# Fitting a nanobody to a bacterial DUF4160 protein

An exposed strand flanked by hydrophobic side chains and acidic groups poses a mixed chemical problem. A binder must cover the nonpolar surface while compensating the polar groups that it strips of water. The target here, a bacterial DUF4160 domain-containing protein, presented such a site.

Target sequence: MPKISEFFGIRIFMYWNDHNPPHFHAEYNDLKALISIQDGVVIEGMLPNRQLKLVLAWCEIHKSELMENWLIAEQHGEIHKIKPLQ

Starting nanobody (VHH): QVQLVESGGGMVQPGGSLRLSCAASGFDLGKYVMSWVRRAPGKGPEWVSTIKGPRATTSYADSVKGRFTISRDNAKNTLYLQMNSLKPEDTALYYCATNPGPDVSKLQHWGQGTQVTVSS

Structure prediction before any mutation:
Amino acid sequence: MPKISEFFGIRIFMYWNDHNPPHFHAEYNDLKALISIQDGVVIEGMLPNRQLKLVLAWCEIHKSELMENWLIAEQHGEIHKIKPLQ
Amino acid sequence: QVQLVESGGGMVQPGGSLRLSCAASGFDLGKYVMSWVRRAPGKGPEWVSTIKGPRATTSYADSVKGRFTISRDNAKNTLYLQMNSLKPEDTALYYCATNPGPDVSKLQHWGQGTQVTVSS
């Protein structure tokens, strides 16, 4: 299971051959959410408000890289790490 | 704690209008995919409408297109459904939910619902 970034206790994952819309997984403690890359919204699950703000900001900054990773993941390729939110 | 409270239902004649509200607490509804879902007597849940994203992108079931309008007020953390030209087949218990659309099996949170009755 490829962790592609981690910051402020939030872990970010992307899975191979996952279905649309293009998304990534964010985990904080016991909470999990799926985030739409293009729309910048939670499509499943929930995160606490503070962590969600951080995830959505990170998503916007790295949208192109996240979409590139999504395309690589559709082909079971090697997904790249993305720079943490600093 | 996450809570959704629906209101605004009632009894109305065919052709009438109602505006439903859904007050959300414990999360910012503008950051989630939000939907209206309805359940008619003796039937399973039916997706009605969805609103998502900062641009408030909307979608509707074919049965309500042109008659219903989903909207939200993020400052009040409230979702709305304006229902116009109501028909007897719109009679149902209406819920708001955090859900990405037509796949109602993926509903995460929903309230107790508000009853809409359209009778001739």
């Amino acid at each position: 299971m490829p962790k592609i970034s981690e910051f402020f206790g939030i872990r970010i994952f992307m899975y191979w051959n996952d279905h649309n819309p293009p998304h990534f997984h964010a985990e904080y403690n016991d909470l999990k959410a799926l985030i739409s890359i293009q729309d910048g919204v939670v499509i499943e699950g929930m995160l606490p408000n503070r962590q969600l703000k951080l995830v959505l900001a990170w998503c916007e900054i790295h949208k192109s890289e996240l979409m590139e990773n999504w395309l690589i993941a559709e082909q079971h390729g090697e997904i790249h790490k993305i720079k943490p939110l600093q | 704690q996450v809570q959704l409270v629906e209101s605004g239902g009632g009894m109305v004649q065919p052709g009438g209008s109602l505006r439903l509200s859904c007050a959300a607490s414990g999360f910012d509804l503008g950051k989630y995919v939000m939907s209206w879902v309805r359940r008619a007597p003796g039937k399973g849940p039916e997706w009605v409408s969805t609103i998502k994203g900062p641009r408030a992108t909307t979608s509707y079931a074919d049965s309500v297109k042109g008659r219903f309008t989903i909207s939200r007020d993020n400052a009040k953390n409230t979702l709305y459904l304006q229902m116009n030209s109501l028909k007897p087949e719109d009679t149902a218990l209406y819920y708001c939910a955090t859900n990405p659309g037509p796949d109602v099996s993926k509903l995460q949170h929903w309230g107790q619902g508000t009853q809409v009755t359209v009778s001739s």

All structures and effects on binding were computed, not measured. Numbering is sequential along each chain and follows no antibody scheme. Each mutant was compared with the parent sequence, the best design so far, and replaced it only if predicted to be better.

## Y to R at position 32

The starting nanobody had no reliable pose, so Y32, in its CDR1 loop, had no assignable partners. Arginine there was predicted to be harmful. The mutant also lacked a pose, leaving the cause unknown.

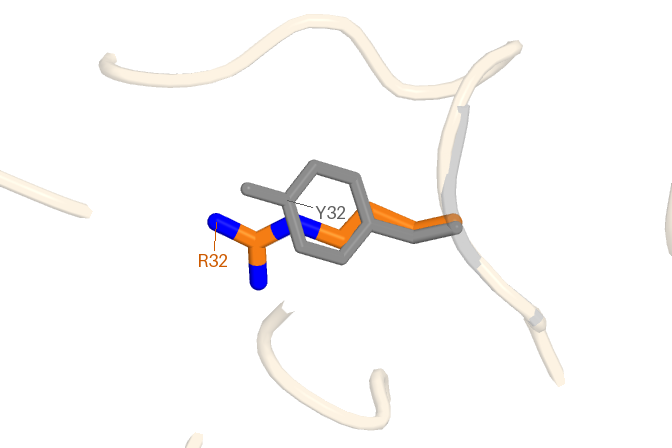
Y to R at position 32, with the old binder overlaid on the new pose (old side chain gray, new orange; target residues, otherwise blue, are too distant to appear). Each close-up shows one of several predicted models, with close polar atoms joined by dashes; the text goes by what most predictions agree on, which may be fewer bonds.

## Y to S at position 32 and H to I at position 109

Two rings with unknown partners, in CDR1 and CDR3, were replaced together. The pair was predicted to be harmful, and no dependable structure emerged to explain why.

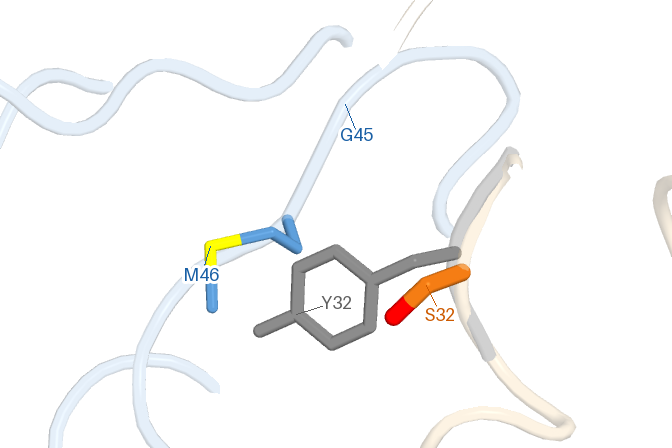
Y to S at position 32 near target G45 and M46, with the old binder overlaid on the new pose.

## V to S at position 104

Serine put a hydroxyl in place of a small hydrophobic group in CDR3. The prediction was that this was harmful, with the binding geometry still unresolved.

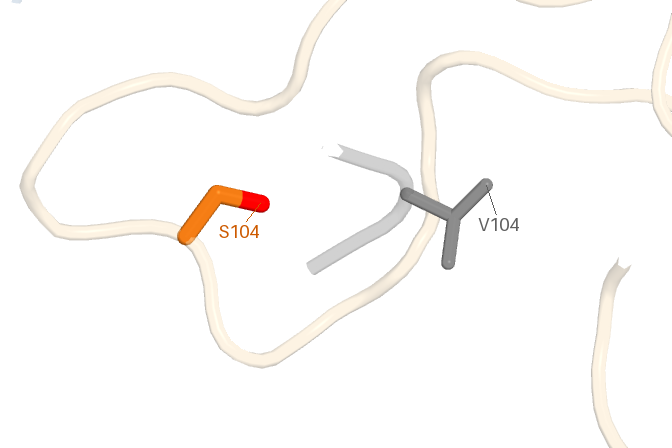
V to S at position 104, with the old binder overlaid on the new pose.

## G to V at position 30 and Y to M at position 32

CDR1 exchanged a flexible glycine for a branched residue and its tyrosine for a thioether. Together these were predicted to be harmful, though neither could be blamed individually.

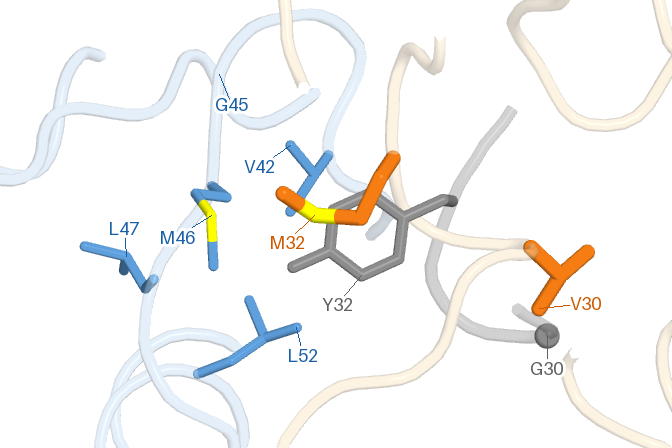
G to V at position 30 and Y to M at position 32, near target V42, M46 and L52.

## Q to L at position 108

Leucine replaced a polar amide in CDR3. This added hydrophobicity was predicted to be harmful, and the nanobody's placement stayed uncertain.

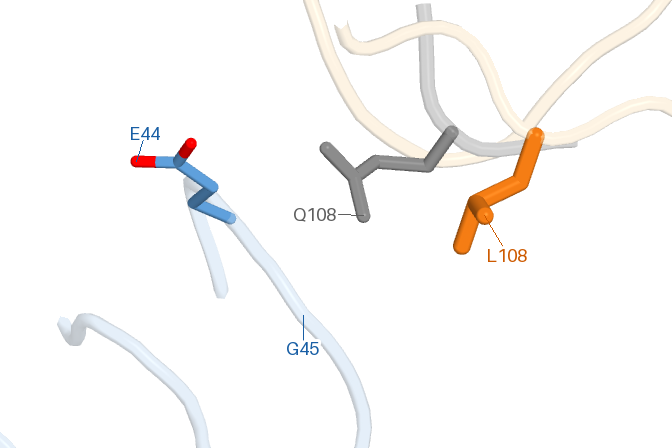
Q to L at position 108 near target E44 and G45.

## Y to N at position 32

Asparagine kept hydrogen-bonding capacity but removed the aromatic ring. It was predicted to be harmful, again without interpretable contacts.

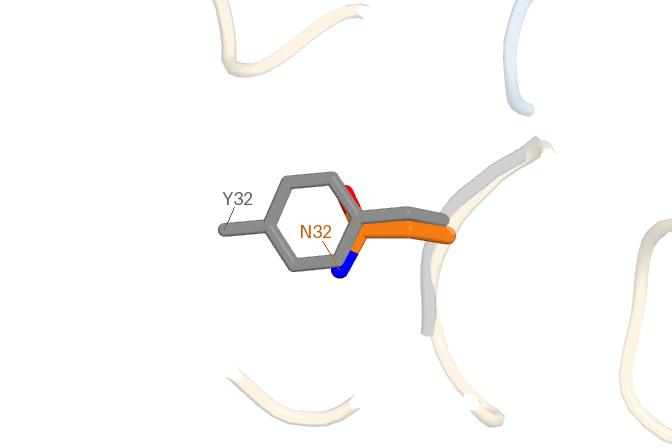
Y to N at position 32, with the old binder overlaid on the new pose.

## K to L at position 31

The charged K31 of CDR1, with no assignable contacts, became leucine. This substitution was predicted to be helpful and entered the parent sequence. A credible pose appeared, in which L31 lay against target helix residues L52 and L56 and hydrogen-bonded to target V42, backbone to backbone. Leucine probably suited this nonpolar patch because burying lysine's charge is costly.

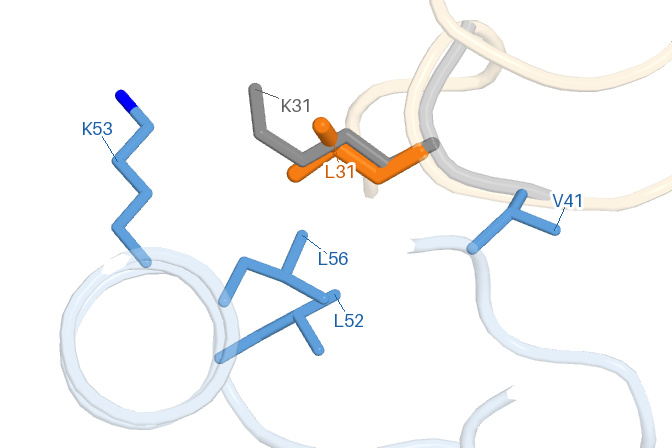
K to L at position 31 near target V41, L52, K53 and L56.

## G to Y at position 53 and K to L at position 106

G53 in CDR2 only grazed target V41, as K106 in CDR3 did target E44. Replacing both was predicted to be harmful. The pose became unreliable, perhaps through crowding by tyrosine or loss of a positive charge near the glutamate.

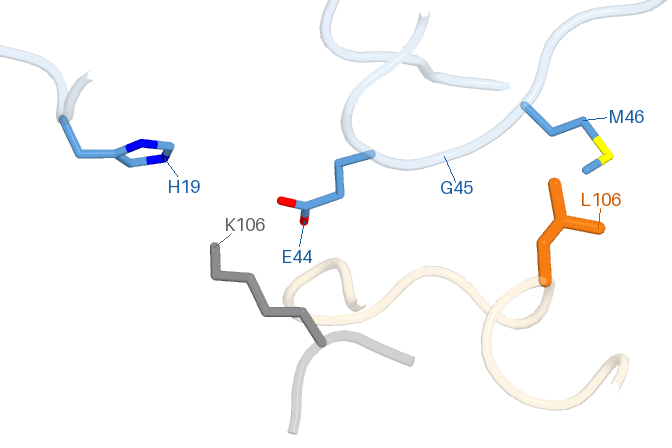
K to L at position 106 near target H19 and E44, with the mutant overlaid on the earlier pose.

## F to T at position 27

F27 in CDR1 rested against target M46. Threonine in its place was predicted to be harmful. T27 formed a hydrogen bond to target N49, but binder D28 lost its own, so the mutant apparently surrendered nonpolar packing for little polar gain.

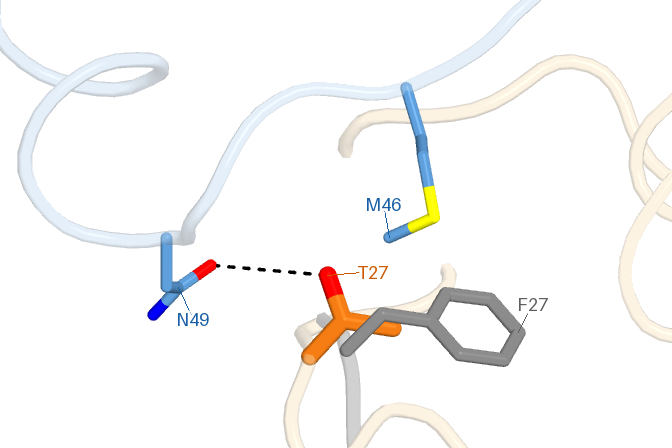
F to T at position 27 near target M46 and N49.

## F to S at position 27 and K to Y at position 52

Binder F27 covered target M46, while K52 in CDR2 formed a salt bridge with target D39. The double substitution was predicted to be very harmful. No trustworthy pose remained, and either change could have been responsible.

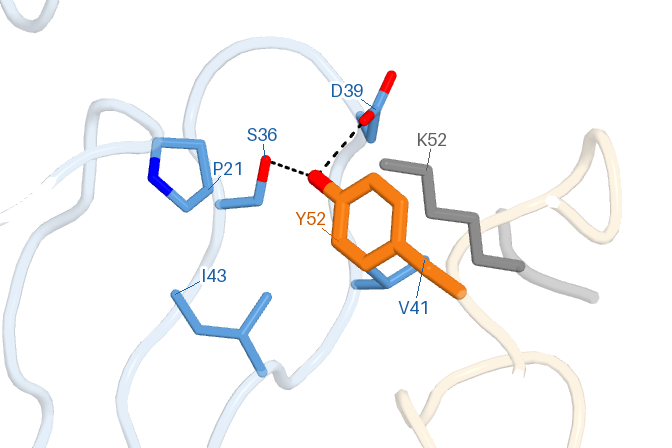
K to Y at position 52 near target D39, V41 and I43.

## Y to N at position 32 and N to D at position 99

In the parent sequence, Y32 nestled among target V42, M46 and L52 and hydrogen-bonded to the backbone of target L47. N99 in CDR3 touched target I43 and hydrogen-bonded to its backbone. Changing both was predicted to be severely harmful. The pose was lost, possibly because the ring was gone or a new charge faced nonpolar surface.

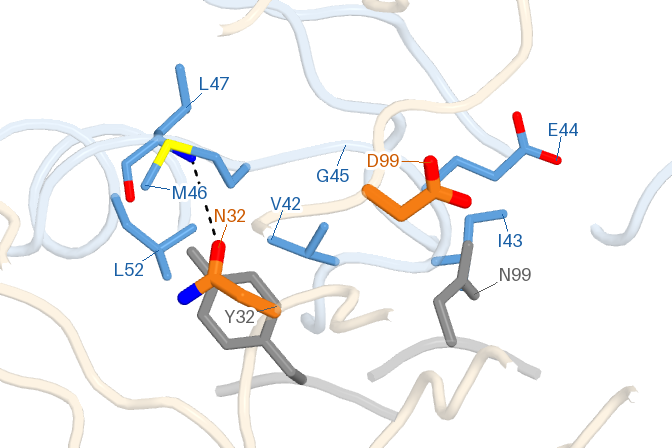
Y to N at position 32 and N to D at position 99, near target V42, I43, M46 and L47.

## Y to I at position 32

Isoleucine offered the tyrosine's partners, target V42, M46 and L52, a purely aliphatic side chain. The predicted effect was very harmful. With no convincing pose left, hydrophobicity alone seemed insufficient here.

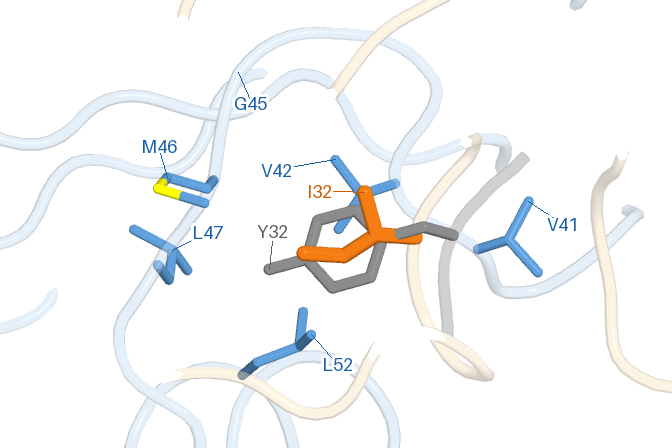
Y to I at position 32 near target V42, M46, L47 and L52.

## N to G at position 99

Glycine removed the side chain of binder N99, which had touched and hydrogen-bonded to target I43. The substitution was predicted to be helpful and was carried forward. G99 merely brushed I43, but binder V33 gained packing against target V41. The extra room or flexibility may have let the loops settle better.

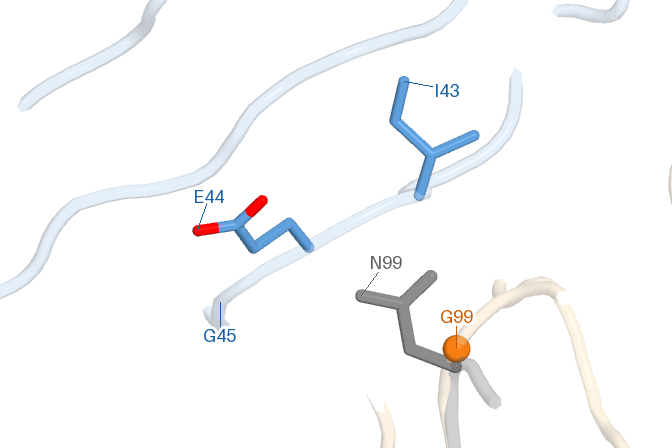
N to G at position 99 near target I43, E44 and G45.

## K to S at position 52 and K to R at position 106

Binder K52 lay against target D39 in a salt bridge, whereas K106 now scarcely reached target H19. Predicted to be helpful as a pair, both substitutions joined the parent sequence.

S52 hardly touched D39, but R106 packed along target E44 and formed a salt bridge with it. Binder P54 and P100 gained contact with target D39 and I43, respectively. Meanwhile, binder D28 lost its links to target N49 and K53, and V33 left target V41. The new interactions presumably outweighed these losses, though this mutant could not apportion credit.

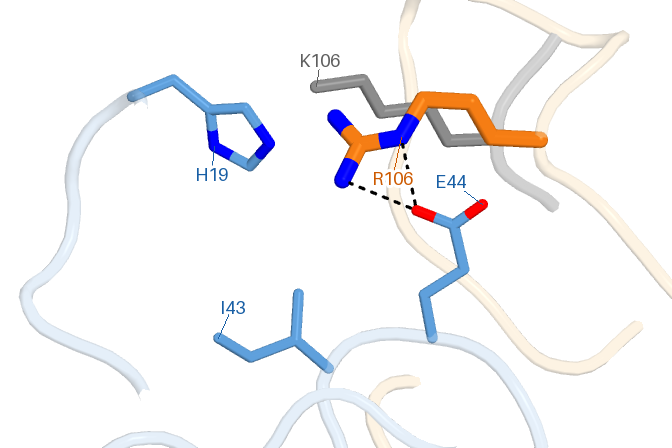
K to R at position 106 near target H19, I43 and E44.

## R to N at position 106

The arginine paired with target E44 became a short, neutral amide. This was predicted to be strongly harmful. N106 held no steady contact, and binder P100 left target I43. Hydrogen bonds gained from binder D28 to target N49 and from binder Q108 to the target G45 backbone apparently could not compensate.

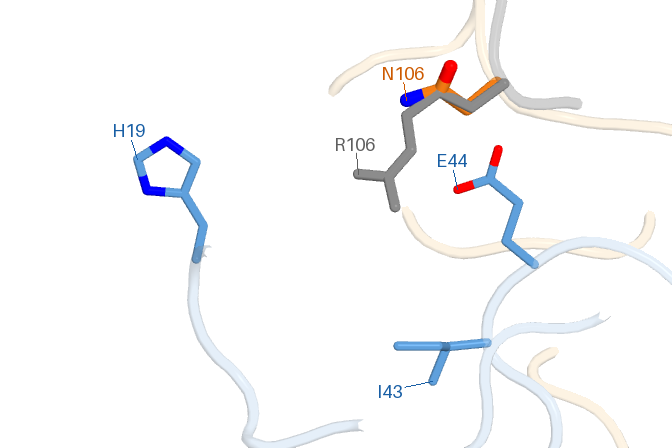
R to N at position 106 near target H19, I43 and E44.

## R to K at position 106

Restoring lysine kept a positive charge opposite target E44. The reversion was predicted to be harmful. The salt bridge survived but the packing did not, suggesting that arginine's broad guanidinium group supplied fit as well as charge.

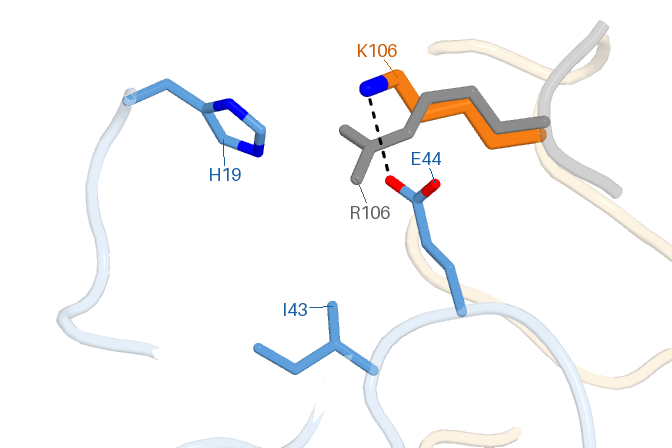
R to K at position 106 near target H19, I43 and E44.

## Y to L at position 32

Leucine replaced the ring held among target V42, M46 and L52. It was predicted to be very harmful. The pose became uncertain, plausibly because leucine has neither a flat face nor a hydroxyl to offer the target L47 backbone.

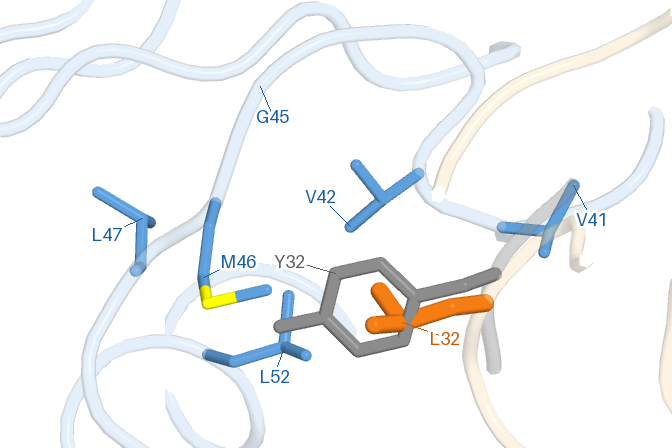
Y to L at position 32 near target V42, M46, L47 and L52.

## G to R at position 53

Binder G53 made only glancing contact with target D39 and V41. Introducing arginine was predicted to be harmful. R53 leaned on V41 and hydrogen-bonded to the target G40 backbone, so the contacts did not explain the result.

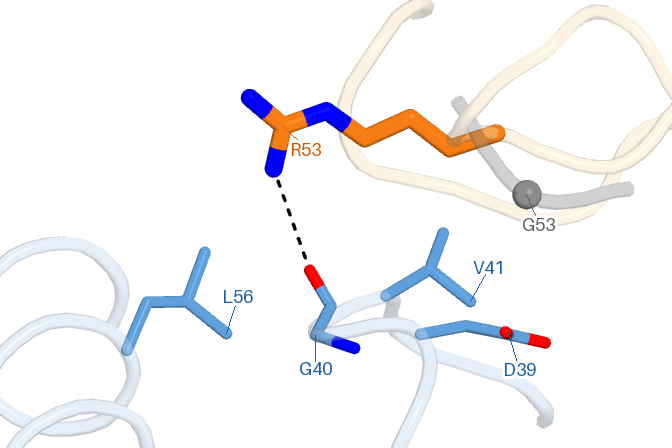
G to R at position 53 near target D39, G40, V41 and L56.

## Y to W at position 32

Tryptophan kept an aromatic ring and a hydrogen-bond donor where tyrosine met target V42, M46, L47 and L52. This substitution was predicted to be severely harmful. No reliable pose remained, perhaps because the indole was too large or its donor misplaced.

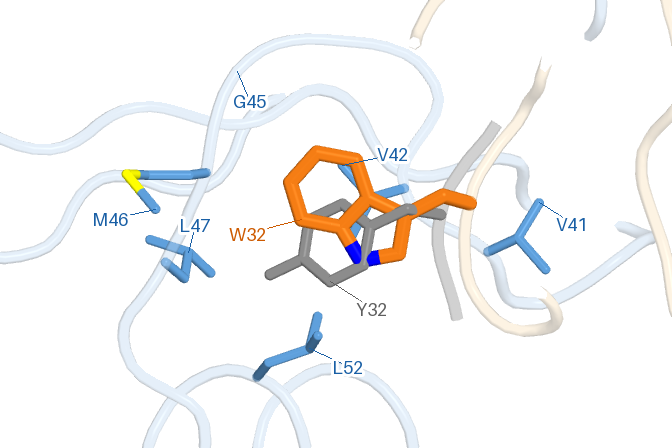
Y to W at position 32 near target V42, M46, L47 and L52.

## The resulting design and the preferences of the site

The best design combined K to L at position 31, K to S at position 52, N to G at position 99 and K to R at position 106. It was predicted to be far better than the start, with a confidently modelled interface.

Final sequence: QVQLVESGGGMVQPGGSLRLSCAASGFDLGLYVMSWVRRAPGKGPEWVSTISGPRATTSYADSVKGRFTISRDNAKNTLYLQMNSLKPEDTALYYCATGPGPDVSRLQHWGQGTQVTVSS

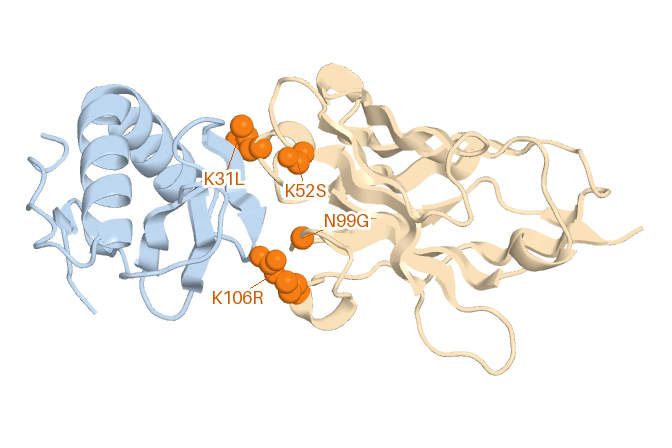
The final complex, with the target pale blue, the binder pale orange and side chains differing from the start as orange spheres.

The predictions favored a binder anchored by CDR1, with the backbones of L31 and V33 hydrogen-bonded to target V42. They preferred leucine over lysine at position 31, against target L52 and L56, and tyrosine over every replacement tried at position 32. Binder F27, alongside V2 and H109, covered target M46, while V33 and P100 covered target I43. Opposite target E44, arginine was the preferred residue at position 106.

Elsewhere the predictions favored small residues: glycine at positions 53 and 99, and possibly serine at 52, whose own contribution was not established. They argued against replacing Y32, putting a small polar residue at position 27, adding bulk at 53 or removing the positive charge at 106.